# Nanobody design against Chromobacterium FliS

The target was the flagellar export chaperone FliS from Chromobacterium: MEYAAVDNYTRAHVDMRLVGASPVELVLLLTDGLLEELCRVKSHILHQRLAEKEKSVDKCLRILHGLSASLDLERQDSLAHEMDKLYMHCAWKLNDASARLVVEPLDEVIKLTSDIREGWQNAFDENR

Starting nanobody, numbered sequentially along the chain: EVQLQESGGGLVQAGGSLRLSCAASGRTFRTYLMGWFRQAPGKEREFVAEIAWLSGSTYYADSVKGRFTISRDNAKNTVYLQMNSLKPEDTAVYYCAADDYLEPRFAYWGQGTQVTVSS

Predicted starting complex, target first:
């Protein structure tokens, strides 16, 4: 297995600080892991696997926290602050979908996260 | 467009084993989950197993836990279902499925492969 999404984001976050790996590459890896786990939450809700749903939601929230923590909010850049707001919105919607056991708010989170991923992918392509 | 092709079905005696394969072509960045479903004559299609493509984590229907194993080979874009200790109630058409996360459910389906377990 490639690194578990949660373990991978933790190790990569530390490695980025120590070895100088591209921050965008790390964010893309974490965002793909988030998308995969969001899809797993949807599957769990649809198939009424409540205990597994809670575990997957926890993983999603931990990835979102890591993505938010990676932002350079000290620069006062409007982009970093807007991204942080988007991650917090995703967390709120995910919790709403989980509490209500409905997939509609979750589909919205997946769409927003995919748009964020595309934005990071474009930034990565431009910096190569 | 993702295209899925199942293989490996057939006739087997109760207690036997069978391995299904599902080759995926055209898989996109939007496919994170793949799985197996089955449909017996006159019954609703039911979930069997799913696997997360990146992490490899799996989940199984209670009726097959401990008997079936789903796995994948990322290099070959292929998902497998190893079916052991087969029972007559496992008789069904087995379908491979893949998600597209921009769609509400599994968006892509194979044509199915028949598994028949004789008593």

All structures and binding outcomes described here were computed, not measured.

Mutant 1. Glu50→Val with Leu102→Met was far inferior to the starting sequence by the score. The binder's Glu50, in CDR2, had formed salt bridges with target Arg40 and Arg49 and a hydrogen bond with Ser43, while Leu102, in CDR3, only grazed target Lys111 and Ser114. The mutant could not be placed reliably on FliS. Valine can make none of those polar interactions and was the likelier cause, though neither mutation was tested alone.

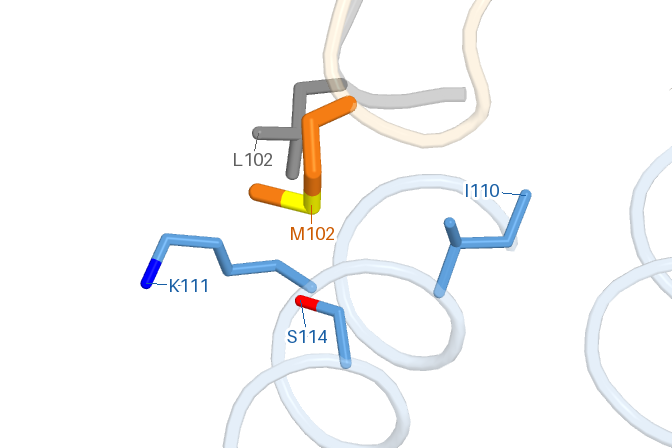
Leu102→Met overlaid on the starting pose, with the old side chain in gray, the new one in orange and target Ile110, Lys111 and Ser114 in blue. Only one of the repeated predictions is pictured each time, with dashes for its possible hydrogen bonds; the text goes by what most predictions agree on, which may be fewer bonds.

Mutant 2. Ala52→Gly gave a predicted gain. In CDR2, the alanine had rested against target Glu36, whereas glycine made only light contact with Glu36 and Arg40. Removing the methyl group may have eased the fit of the loop, whose next three residues hydrogen-bonded to Glu36 through the backbone. This mutant became the parent sequence.

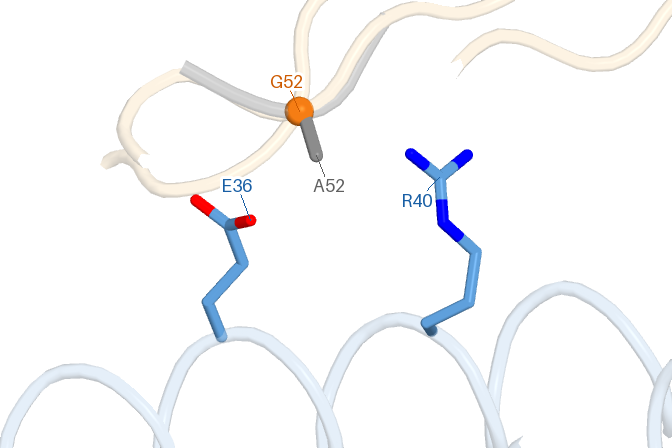
Ala52→Gly beside target Glu36 and Arg40.

Mutant 3. Phe29→Ser was inferior by the score and was not kept. Neither residue at this CDR1 position touched the target consistently. Elsewhere, binder Phe47 lost contact with target His47, and target Arg40 lost its packing with Glu50 and a hydrogen bond with Ser57. The phenylalanine may have supported the binder's loops from within.

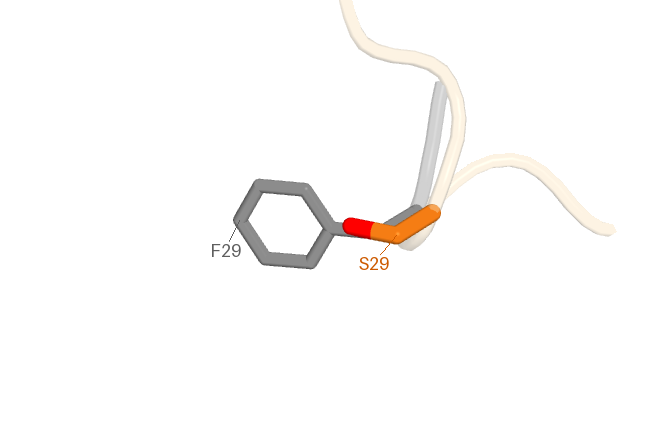
Phe29→Ser, with no target residue near enough to be drawn.

Mutant 4. Leu33→Gln brought a large predicted loss, leaving the parent sequence in place. This CDR1 leucine had lain against target Cys39 and Arg40, and with glutamine no dependable binding position emerged. A polar amide was probably a poor match for the cysteine and the aliphatic stem of the arginine.

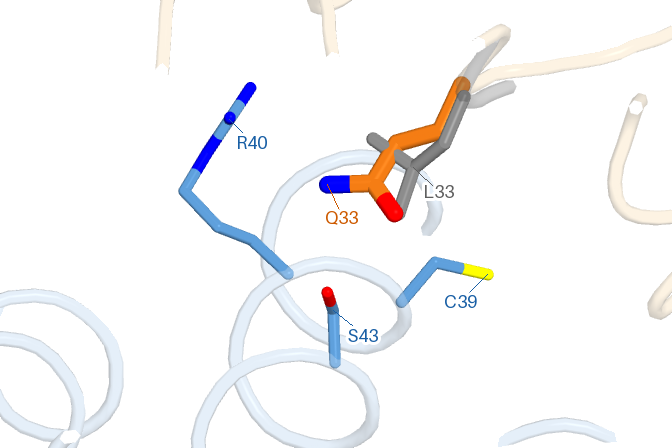
Leu33→Gln near target Cys39, Arg40 and Ser43.

Mutant 5. Tyr32→Gln with Leu102→Met was inferior by the score, and both were dropped. Binder Tyr32, in CDR1, had hydrogen-bonded to target Asp32 and covered Asp32, Leu35, Glu36 and Cys39. Glutamine kept the last three contacts but lost Asp32. Met102 only brushed target Lys111, where leucine had packed, and binder Leu54 lost its packing against Glu36. Either mutation could have contributed, but the methionine still allowed a pose here, which pointed further toward Glu50→Val in mutant 1.

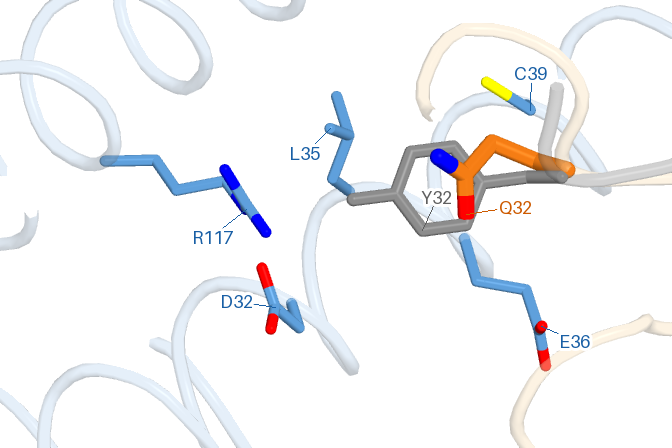
Tyr32→Gln with target Asp32, Leu35, Glu36, Cys39 and Arg117.

Mutant 6. A large predicted loss followed Gly52→Leu, so glycine stayed. It had sat lightly against target Glu36 and Arg40, while the leucine mutant yielded no trustworthy complex. There was probably too little room for a branched side chain.

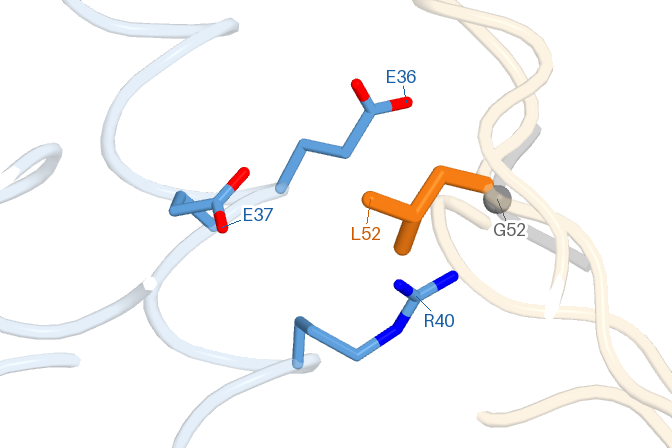
Gly52→Leu near target Glu36, Glu37 and Arg40.

Mutant 7. Trp53→Met with Asp100→Leu was superior by the score. In CDR2, methionine kept the backbone hydrogen bond that tryptophan had made with target Glu36. In CDR3, Asp100 had lacked a consistent partner, and leucine just reached target Cys39. Binder Arg30 gained contact with target Arg117, while Tyr32 lost target Cys39 and Tyr101 lost target Ser114. A nonpolar residue may have suited the surroundings of Cys39 better than a charge, but the two effects could not be separated. Both mutations entered the parent sequence.

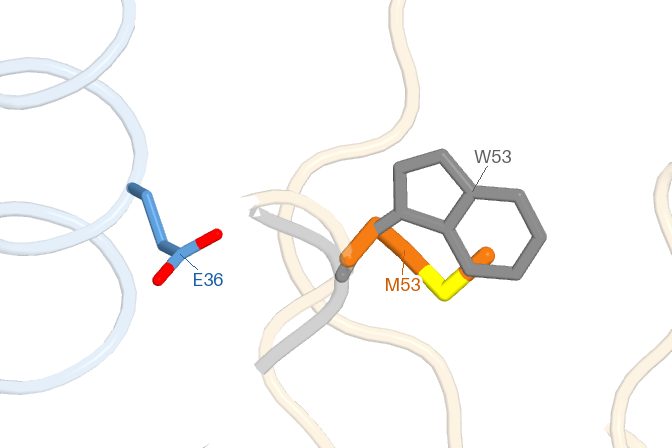
Trp53→Met beside target Glu36.

Mutant 8. Tyr59→Ser left the score about level, and the parent sequence was retained. The CDR2 tyrosine had spanned target Arg40, His44, Arg49 and Glu52, with a hydrogen bond to Glu52. Serine touched only Arg49. Target Arg40 also lost its packing and salt bridge with binder Glu50, and exchanged a backbone hydrogen bond with Ser57 for packing. The contacts did not explain why so many losses cost so little.

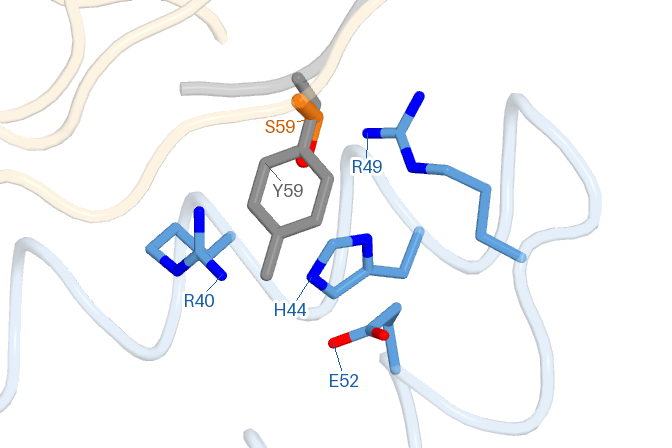
Tyr59→Ser with target Arg40, His44, Arg49 and Glu52.

Mutant 9. Thr31→Ile with Gly52→Ala was far inferior by the score and was discarded. Position 31, in CDR1, made no lasting target contact with either residue, while the restored alanine again pressed against target Glu36. The binder shifted, gaining contacts with target Cys39, Arg49 and Ser114, but Glu50's packing and salt bridge and Ser57's backbone hydrogen bond to Arg40 disappeared. The direction agreed with mutant 2, although the isoleucine may have added to the loss.

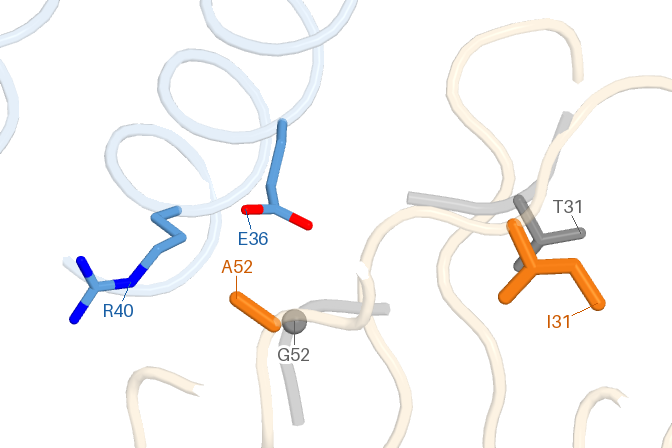
Gly52→Ala and Thr31→Ile, with target Glu36 and Arg40.

Mutant 10. Tyr59→Gln produced no clear predicted change and was not adopted. Like serine, glutamine kept only target Arg49 among the tyrosine's partners, and the same Glu50 and Ser57 interactions with target Arg40 were lost. Position 59 therefore seemed tolerant despite its broad footprint.

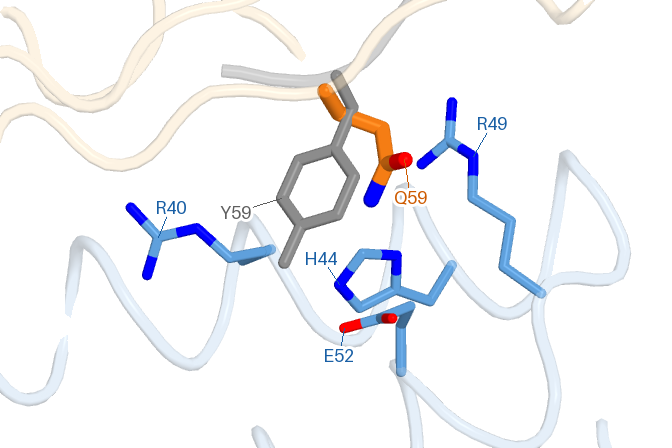
Tyr59→Gln with target Arg40, His44, Arg49 and Glu52.

Mutant 11. Tyr32→Trp resulted in a predicted loss, so tyrosine remained. Tryptophan still covered target Asp32, Leu35 and Glu36 but made no hydrogen bond to Asp32, and binder Tyr101 lost its backbone hydrogen bond to target Lys42. An aromatic ring alone was apparently not enough, and the tyrosine hydroxyl probably mattered.

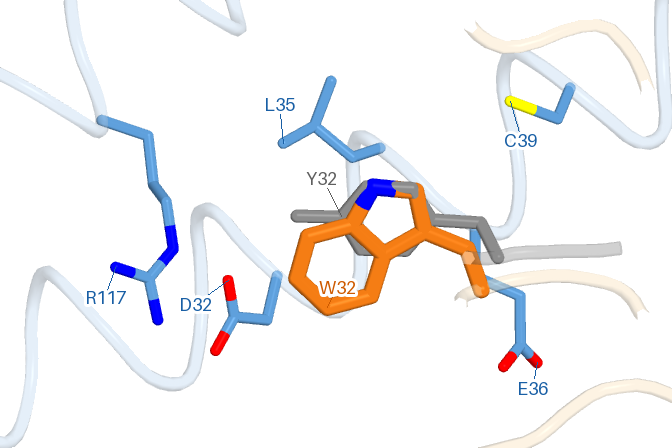
Tyr32→Trp with target Asp32, Leu35, Glu36, Cys39 and Arg117.

Mutant 12. Ser57→Asn with Tyr101→Val was inferior to the parent sequence by the score, and neither was carried forward. Ser57, in CDR2, had made two kinds of hydrogen bond with target Arg40, one involving backbone, whereas asparagine only skimmed it. In CDR3, Tyr101's backbone hydrogen bond to target Lys42 gave way to faint valine contacts with Lys42 and Leu46. Lost hydrogen bonds at either site could have accounted for the result.

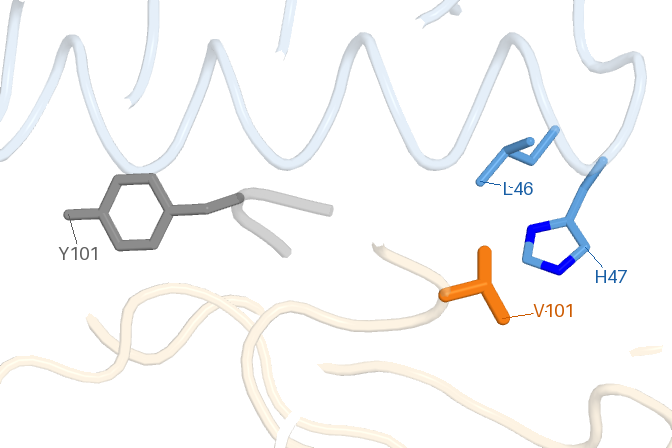
Tyr101→Val near target Leu46 and His47, with the parent binder overlaid on the mutant's pose.

Mutant 13. Arg30→Tyr with Tyr32→Leu caused a large predicted loss and was set aside. In CDR1, Arg30 had placed a positive charge against target Arg117, and Tyr30 hydrogen-bonded to that residue while keeping the packing. Leu32 retained target Leu35 and Glu36 but lost Asp32 entirely. The binder moved, picking up contacts with target His47, Leu35 and Ser114 and losing Tyr101's backbone hydrogen bond to Lys42. Earlier results at position 32 made the leucine the likelier culprit, though it was not isolated.

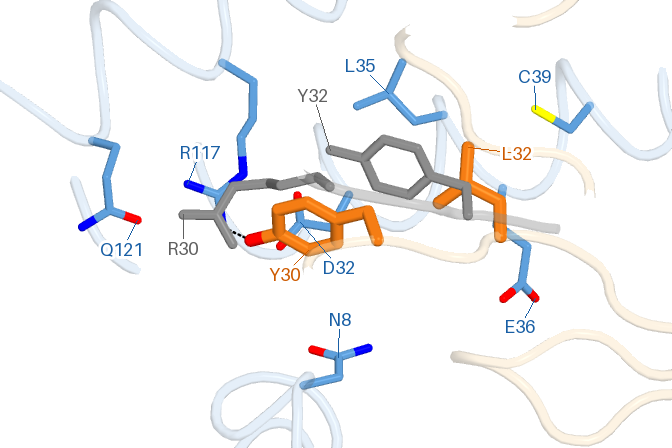
Tyr32→Leu and Arg30→Tyr, with target residues including Asp32, Leu35, Glu36 and Arg117.

Mutant 14. Gly52→Tyr was far inferior by the score and did not replace the parent sequence. Where glycine had fitted beside target Glu36 and Arg40, tyrosine left the binder without a credible placement. As with leucine, crowding was the probable reason.

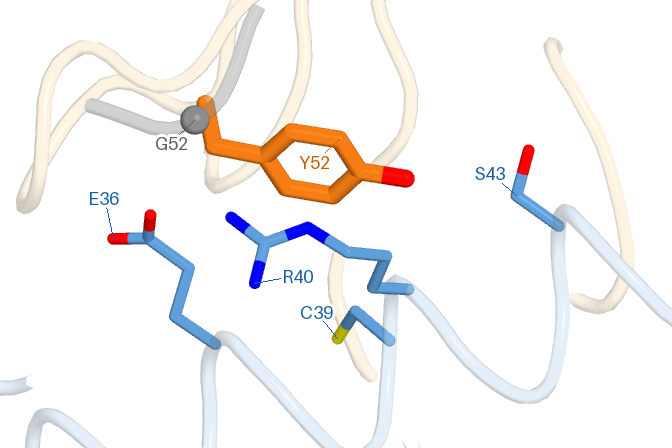
Gly52→Tyr near target Glu36, Cys39, Arg40 and Ser43.

Mutant 15. Arg30→Asn yielded a predicted gain and was kept. The binder's arginine had packed against the like-charged target Arg117, whereas the shorter, neutral asparagine made only slight contact with Arg117 and Asp32. Relief of charge repulsion was the most plausible explanation. Tyr30 had also removed the charge, but the accompanying mutation in mutant 13 could have hidden any benefit.

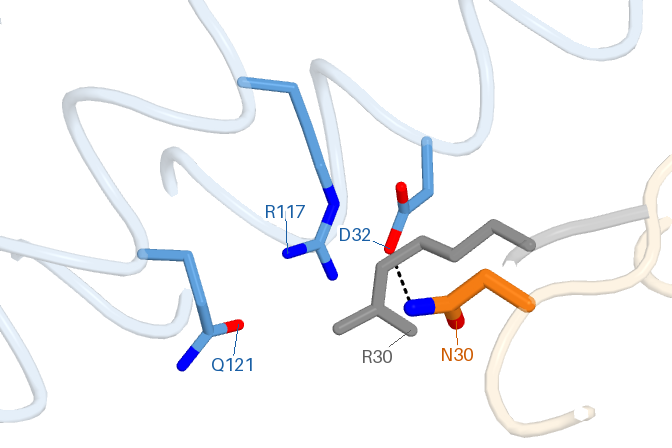
Arg30→Asn with target Asp32, Arg117 and Gln121.

The best design carried Arg30→Asn, Ala52→Gly, Trp53→Met and Asp100→Leu. It was far superior to the starting nanobody by the score, and its interface was predicted with confidence.

Final sequence: EVQLQESGGGLVQAGGSLRLSCAASGRTFNTYLMGWFRQAPGKEREFVAEIGMLSGSTYYADSVKGRFTISRDNAKNTVYLQMNSLKPEDTAVYYCAADLYLEPRFAYWGQGTQVTVSS

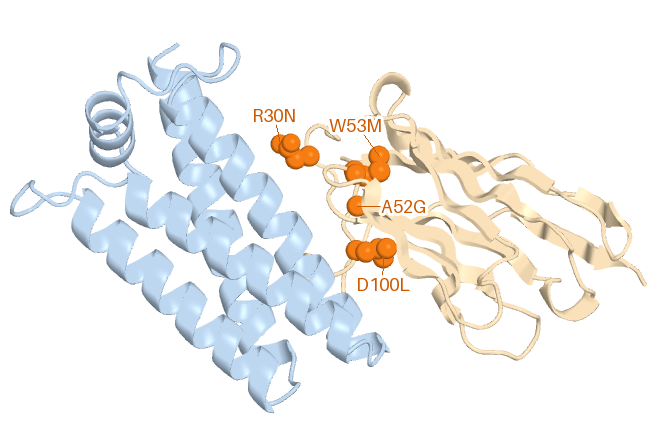
The final complex, with FliS in pale blue, the nanobody in pale orange and side chains that differ from the start as orange spheres.

Overall, the predictions favored a binder fitted closely to the FliS helix carrying Asp32, Glu36, Cys39, Arg40 and Lys42. They preferred tyrosine at binder position 32 to hydrogen-bond with target Asp32, leucine at 33 against Cys39 and Arg40, and glycine at 52, beside the residues 53–55 that held Glu36. Acidic Glu50 facing target Arg40 and Arg49, small polar Ser57 at Arg40 and aromatic Tyr101 at Lys42 also appeared worth keeping, although they were changed only in double mutants. Met53 and Leu100 were favored as a pair, and position 59 tolerated smaller polar residues. The predictions argued against bulk at 52, a polar amide at 33, a positive charge at 30 next to target Arg117, and replacing Phe29 with a small polar residue even though it lay outside the interface.